Researcher: The binder covers a surface rich in lysine and arginine on the Resolvase HTH domain-containing protein from Flavobacteriaceae, spanning helices, strands and loops.

The target sequence is: MSDHWKTHPNFEGLQIKADGSKIKYKGKLLNIKIHKGKTGKLMKKVSFNRSQYSVPKLILETYGEPMPEGRHYATYKDGNIENLHPDNLYWNKTHIITKERKFENDLKSSKLTKDQTYSAFVSHSKGIPISKIAENYKVSDMTVYRAIQRLKRKIENNN

The starting minibinder, 88 residues long, is: SEVARILDDIMEAAKQKDMDDFQYNLYDLKELAGQLPNNEFAPGYLAQIQDLREKIGQADSKEELYRLVEQLYKVLYEFEEAFEAAAQ

Here is the predicted structure of the unmutated complex.
Amino acid sequence: MSDHWKTHPNFEGLQIKADGSKIKYKGKLLNIKIHKGKTGKLMKKVSFNRSQYSVPKLILETYGEPMPEGRHYATYKDGNIENLHPDNLYWNKTHIITKERKFENDLKSSKLTKDQTYSAFVSHSKGIPISKIAENYKVSDMTVYRAIQRLKRKIENNN
Amino acid sequence: SEVARILDDIMEAAKQKDMDDFQYNLYDLKELAGQLPNNEFAPGYLAQIQDLREKIGQADSKEELYRLVEQLYKVLYEFEEAFEAAAQ
Repeated sequence: MSDHWKTHPNFEGLQIKADGSKIKYKGKLLNIKIHKGKTGKLMKKVSFNRSQYSVPKLILETYGEPMPEGRHYATYKDGNIENLHPDNLYWNKTHIITKERKFENDLKSSKLTKDQTYSAFVSHSKGIPISKIAENYKVSDMTVYRAIQRLKRKIENNN
Repeated sequence: SEVARILDDIMEAAKQKDMDDFQYNLYDLKELAGQLPNNEFAPGYLAQIQDLREKIGQADSKEELYRLVEQLYKVLYEFEEAFEAAAQ
């Protein structure tokens, strides 16, 4: 009974064991990895189709109800991430903002100076990726991109 | 701002190829835009961002991933500009 498999409704070739302990993609067992989140929260994930997916979410989608409308997280009833049995999982609705996300965004909210913006524009024009420029200035990728776009508009308006 | 934070998180999820986190942030973006009275700008951009999520997750080469990531910066920035114009 716990040794049968069910195909995930949205991923052809993805099969999940009834006790939640194993996941196969196109006949090959996936390695369930533990990732540490921003606050030290442990999350179980698998990789297939060149992407990462949440293990408890995949199990719930296969053996439980589809995710309800709106943002939901697959959550452990007993709080134990080692217990992947579908009976221990449920869809938990959350609000848009969490403390962890606010904290990370505050750390990356710095702006570039005028000189940094010009240097970033020149660097990107020469083919240097936004991510490399952002790493150098210790700001988010989007901070760099926003700054470059504002400078481009200023240059265009002066012509 | 709240929209800027969500867009930053989408970009980070894309870089990590974390497609679930990408999708969660995209749901947040949809909910936030839905709170605006003049939100007709949003569905077109959200569809583009959704399409980019799929393509980024399936990219086979460094060159294709770079091209898709550059497109994502552009679409997220355009969404932000439209969002802020609608929020005035």

How do they meet?

Modeller: Binder helices 1 and 4 lie against the target's helical stretch from D141 to R153. Helix 2 and the loop before it reach target R50 to K57 and R71 to Y73. All structures and binding outcomes here come from computation, not measurement. Each variant is made from the incumbent, the best design so far, and compared with it.

Researcher: What comes of L32F in binder helix 2 with K74R in helix 4?

Modeller: The variant ranks about level, so the incumbent stays. F32 reaches target I97, where leucine had no steady contact, while R74 only grazes target Y145, as lysine did. Binder D60 loses its salt bridge to target R50, which may offset the new packing.

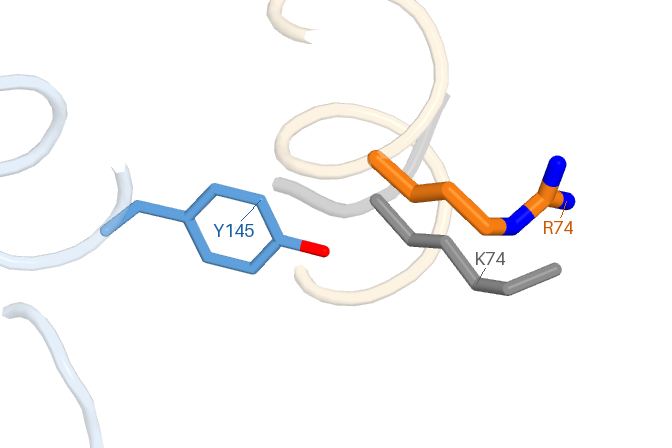
Binder K74R beside target Y145, with the old side chain gray, the new one orange and target residues blue. Only one of the repeated predictions is pictured each time, with dashes for its possible hydrogen bonds; the text counts only contacts that most of the models share.

Researcher: And R5M in helix 1 with Y73G in helix 4?

Modeller: They are predicted to destabilize the complex severely and are dropped. M5 loses arginine's packing on target N105 and salt bridge to target D106. Binder Y73 lay against target I130, D141 and Y145, hydrogen bonding to D141, whereas glycine only skims the surface. Losing that ring, and putting flexible glycine in a helix, plausibly costs most, though the replacements are not separated.

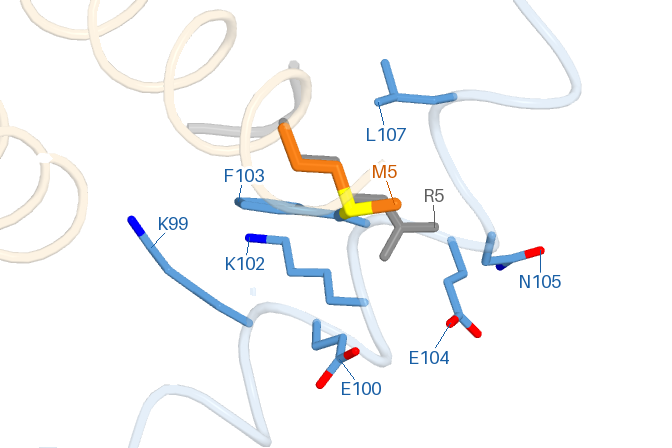
Binder R5M near target K102, E104 and N105.

Researcher: How about K74P and Y77F, both in helix 4?

Modeller: This variant ranks higher and becomes the incumbent. P74 packs against target Y145, which lysine hardly reached. F77 gives up tyrosine's hydrogen bond to target R153 but still rests on target Y145, R146 and Q149, adding R150. Nonpolar contact may suit this patch, although proline usually strains a helix and neither replacement can take sole credit.

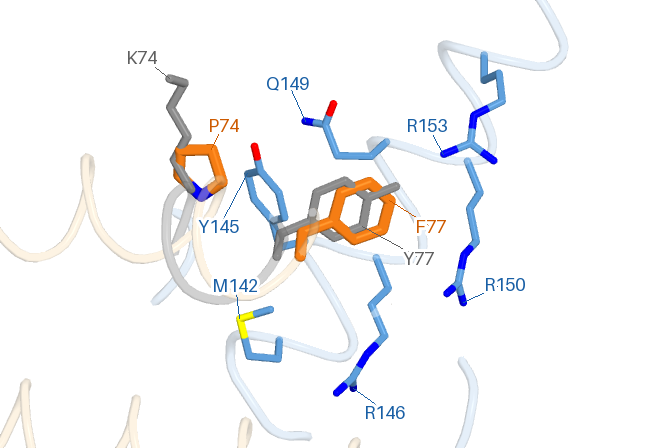
Binder K74P and Y77F with target Y145, R146, Q149, R150 and R153.

Researcher: What does D9N do in helix 1?

Modeller: It leaves the ranking essentially unchanged and is not kept. Aspartate packed against target R101 and formed a salt bridge with it, while neutral asparagine makes no lasting contact. That charge pair appears dispensable.

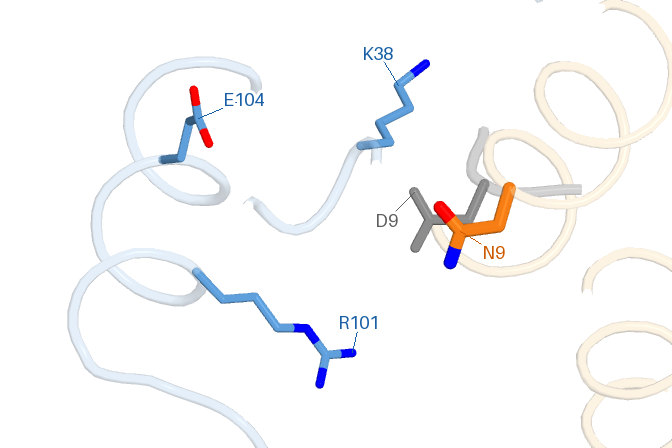
Binder D9N near target K38, R101 and E104.

Researcher: What about K15Y in helix 1 with Y73W in helix 4?

Modeller: The calculation strongly disfavors the pair, and the incumbent stands. Both original residues engaged target D141, K15 by a salt bridge and binder Y73 by a hydrogen bond. The variant has no reliably predicted placement, so its contacts cannot be read. Lost polar partners or added bulk could be responsible.

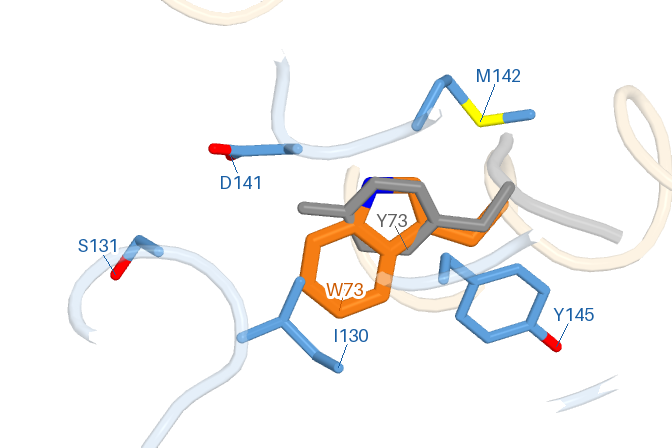
Binder Y73W with target I130, D141, M142 and Y145.

Researcher: Suppose helix 1 takes D8S and helix 4 takes E81K?

Modeller: That variant ranks far lower and is set aside. D8 hydrogen bonded to target S140 and paired with target R146, but serine merely brushes S140 and nearby M142. E81 bridged to target R150 and R153, whereas lysine finds no steady partner. Removing one acid and reversing another probably suits this positive surface poorly.

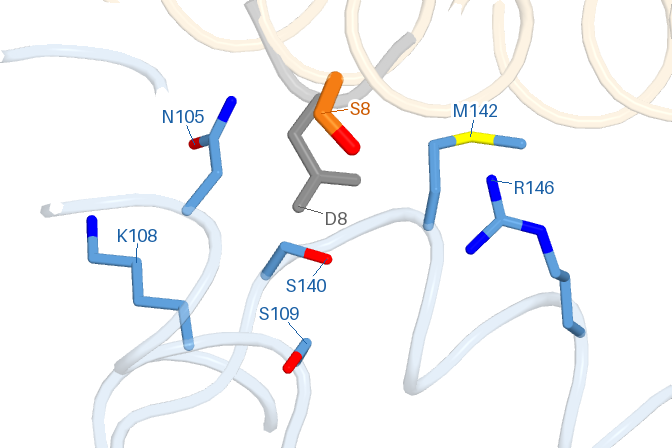
Binder D8S near target S140, M142 and R146.

Researcher: How do L7S and M11V fare in helix 1?

Modeller: They are predicted to stabilize the complex, and both enter the incumbent. S7, like leucine, has only glancing contact with target M142 and R146. V11 packs against target D141 and M142, as methionine did. Binder Y73 now reaches M142 too, so smaller side chains may let the helices settle differently, but the contacts explain little of the gain.

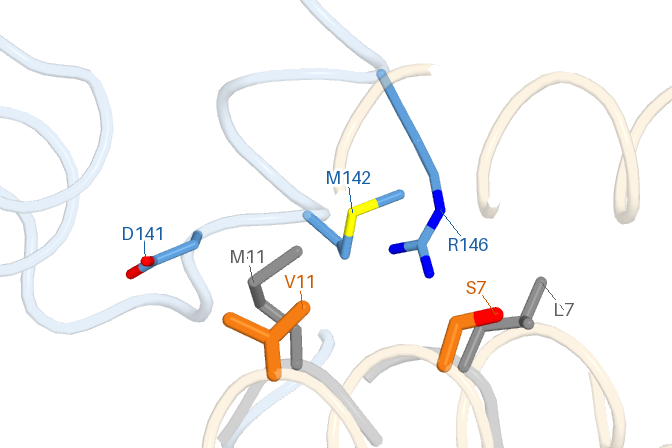
Binder L7S and M11V with target D141, M142 and R146.

Researcher: What happens with D20E in helix 2 and Y73K in helix 4?

Modeller: The variant is heavily disfavored by the calculation and is discarded. E20 keeps the salt bridge to target K57 but loses its packing there. K73 forms a salt bridge with target D141 and still lies against target M142 and Y145, yet loses I130. Binder L76 also leaves M142. A flexible lysine may fill this site less well than a flat ring, though D20E could contribute.

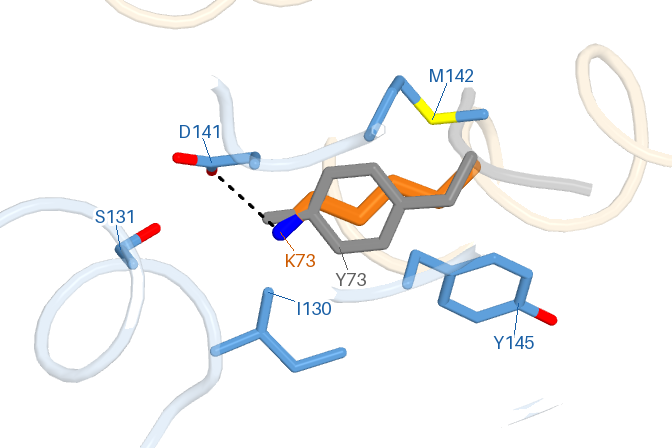
Binder Y73K with target I130, D141, M142 and Y145.

Researcher: And R5V in helix 1 with K17G in the following loop?

Modeller: The calculation favors neither design, so the incumbent remains. V5 keeps arginine's packing against target N105 and adds R101. G17 loses lysine's contacts with target R50 and S51 but retains the backbone hydrogen bond to target Q52, which needs no side chain. That may explain the tolerance.

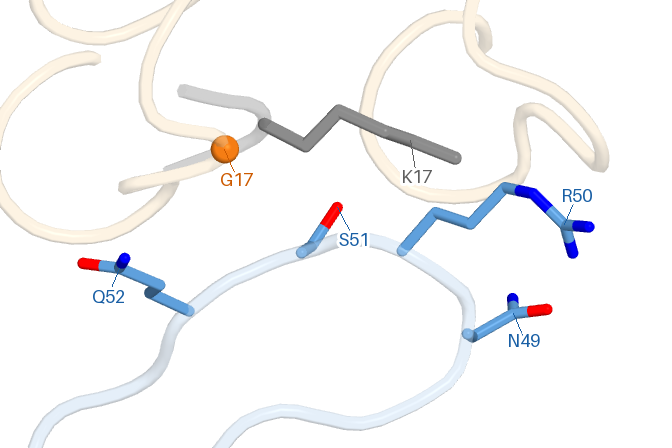
Binder K17G beside target R50, S51 and Q52.

Researcher: Does N25S in helix 2 matter?

Modeller: It ranks about the same and is not adopted. Asparagine has only marginal contact with target R101 in the incumbent, and serine has no steady partner, so there seems little to lose.

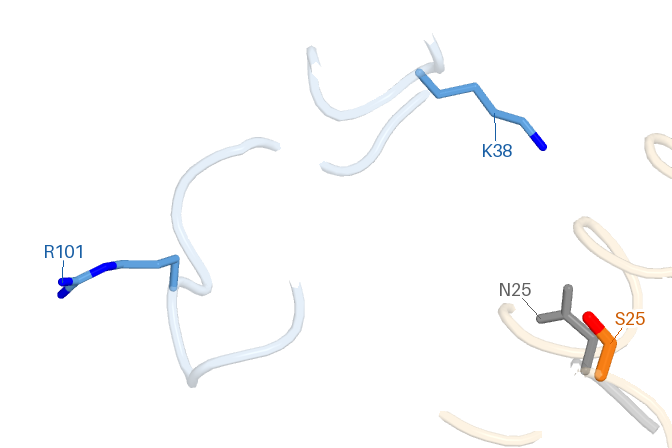
Binder N25S near target K38 and R101.

Researcher: What if N25S comes with D21E, in the same helix?

Modeller: The predicted stability hardly moves, and neither is carried forward. S25 again loses the faint contact with target R101. D21 had no steady partner, and the longer glutamate just skims target M43, K45, R71 and Y73, apparently too lightly to matter.

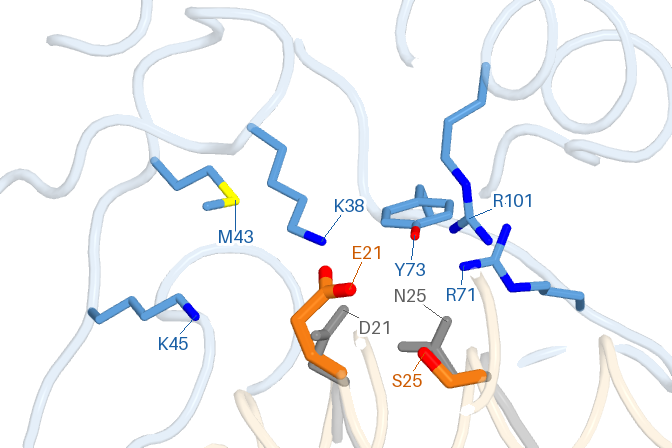
Binder D21E and N25S near target M43, K45, R71, Y73 and R101.

Researcher: How about E31R in helix 2 with G57K in helix 3?

Modeller: The variant ranks alongside the incumbent, which stays. Neither side chain at binder position 31 engages the target steadily. The new binder K57 packs against target R50, replacing glycine's backbone hydrogen bond to target S51. Binder K17 and M19 pick up backbone bonds to S51, while binder D20 loses target K57. These exchanges may cancel.

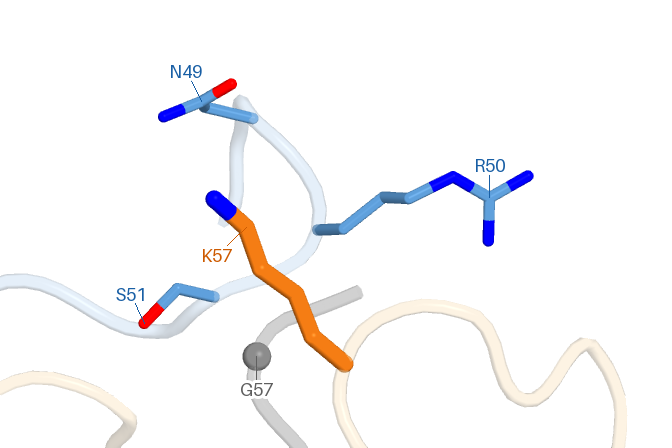
Binder G57K beside target N49, R50 and S51.

Researcher: What of D18L and A59G, both in binder loops?

Modeller: A large destabilization is predicted, so they are left behind. L18 loses aspartate's salt bridge to target K45, and G59 loses alanine's slight contact with target R50. The binder also takes a different pose. D18 may help position it, though added flexibility from glycine could matter too.

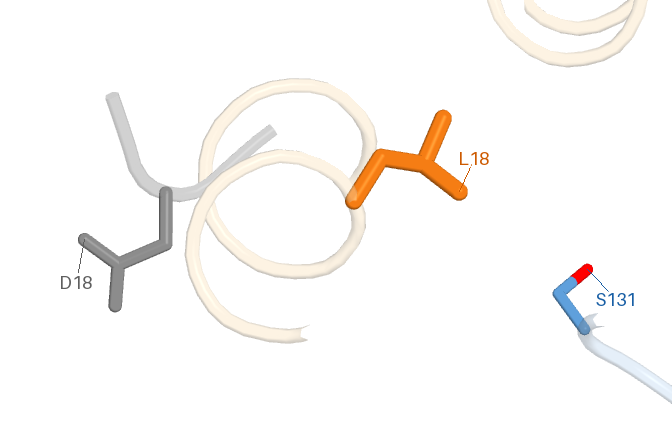
Binder D18L and target S131, with the old binder laid onto the new pose.

Researcher: And D8L with K15R, both in helix 1?

Modeller: Together they rank much lower, and the incumbent holds. L8 still packs against target S140 but loses the hydrogen bond to it and the salt bridge to target R146. R15 keeps the bridge to target D141 and adds one to target E135, though it approaches the like charge of target K38. As with D8S, losing the acid is a plausible cause, but neither variant isolates it.

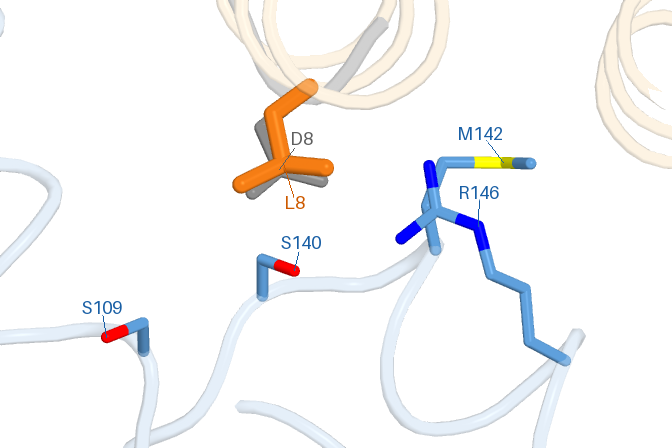
Binder D8L with target S140, M142 and R146.

Researcher: What follows from K15H in helix 1 and F77E in helix 4?

Modeller: The calculation disfavors them, and neither is retained. H15 offers target D141 a hydrogen bond in place of lysine's packing and salt bridge. E77 still touches target Y145 and Q149 and pairs with target R153, but loses the ring's packing on R146. The new charge pair apparently cannot cover these losses.

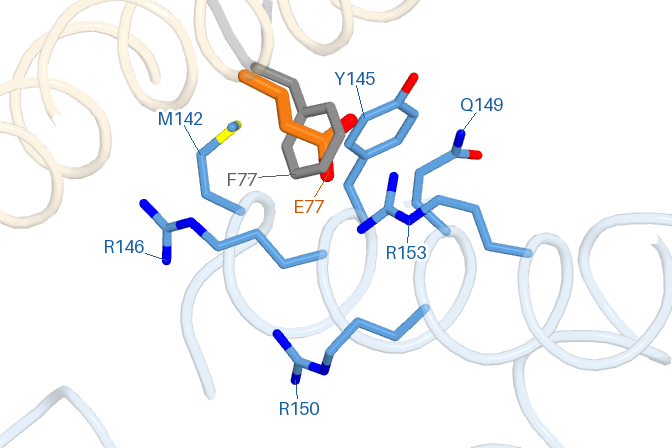
Binder F77E with target Y145, R146, Q149 and R153.

Researcher: How does V69L in helix 4 compare?

Modeller: It is favored by the calculation and joins the incumbent. Valine grazed target D141, and leucine grazes both that and target S131. Elsewhere, binder K15 gains a hydrogen bond to S131, binder Y66 packs against target P129, and binder Y27 against target M67. The gain belongs to this replacement alone, perhaps because the larger side chain adjusts how its neighbors sit.

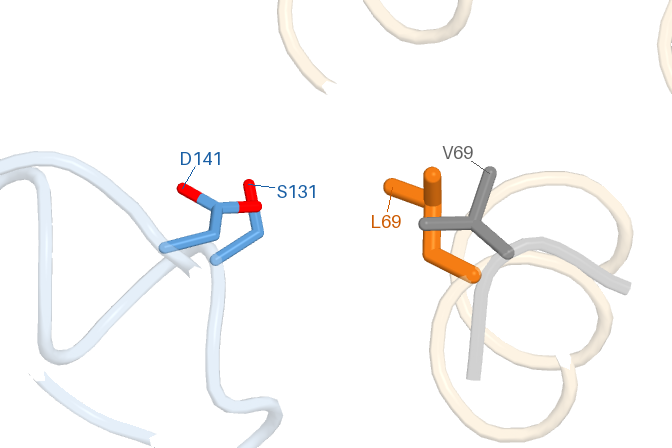
Binder V69L near target S131 and D141.

Researcher: What about V11R in helix 1 with D28E in helix 2?

Modeller: This variant ranks far below the incumbent and is not kept. R11 still packs against target D141 and M142, but binder D8 loses its hydrogen bond to target S140, and binder K15 loses its bond to target S131 and its packing on D141. E28 keeps the salt bridge to target R71 without aspartate's packing. A long, charged arginine may disturb its neighbors, though D28E could share the cost.

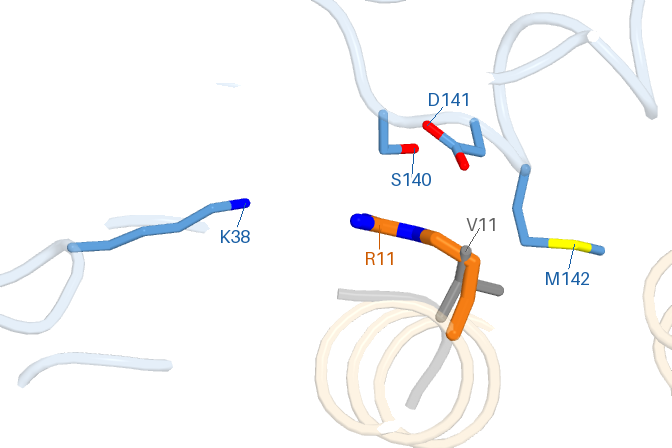
Binder V11R with target K38, S140, D141 and M142.

Researcher: Which design is best overall, and what does this target want?

Modeller: The best carries L7S, M11V, V69L, K74P and Y77F. It ranks far higher than the start, with a confidently predicted interface.

Its sequence is: SEVARISDDIVEAAKQKDMDDFQYNLYDLKELAGQLPNNEFAPGYLAQIQDLREKIGQADSKEELYRLLEQLYPVLFEFEEAFEAAAQ

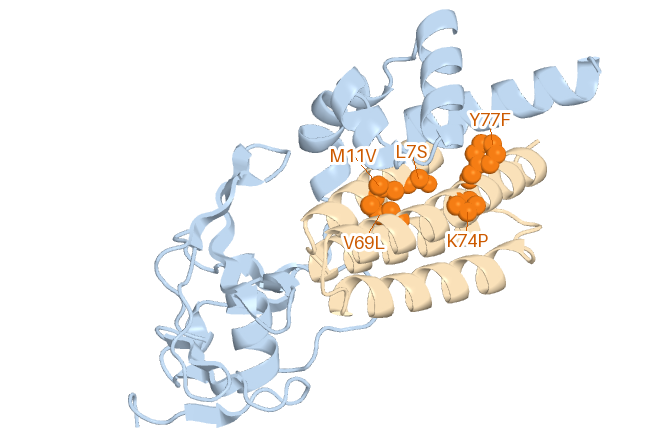
The whole final complex, with the target pale blue, the binder pale orange and side chains that differ from the start as orange spheres.

The predictions favor close packing around target I130, M142 and Y145, supplied by binder Y73, compact V11, P74 and L76, with F77 continuing along the target helix and leucine at binder position 69. Binder K15 and the hydroxyl of Y73 give target D141 its polar partners. Around this center, the favored design sets acids against target bases: binder D8 against R146, D18 against K45, D28 against R71 and E81 against R153. Binder Y24 covers target R71 to Y73, though no variant tests it.

Binder positions 9, 17, 21, 25, 31, 32 and 57 tolerate the replacements tried, as position 5 does valine. The predictions argue against replacing binder Y73 or K15, removing the acids at 8, 18 or 81, or putting a charged side chain at 11 or 77. Each of those warnings comes from paired replacements, so the individual costs remain uncertain.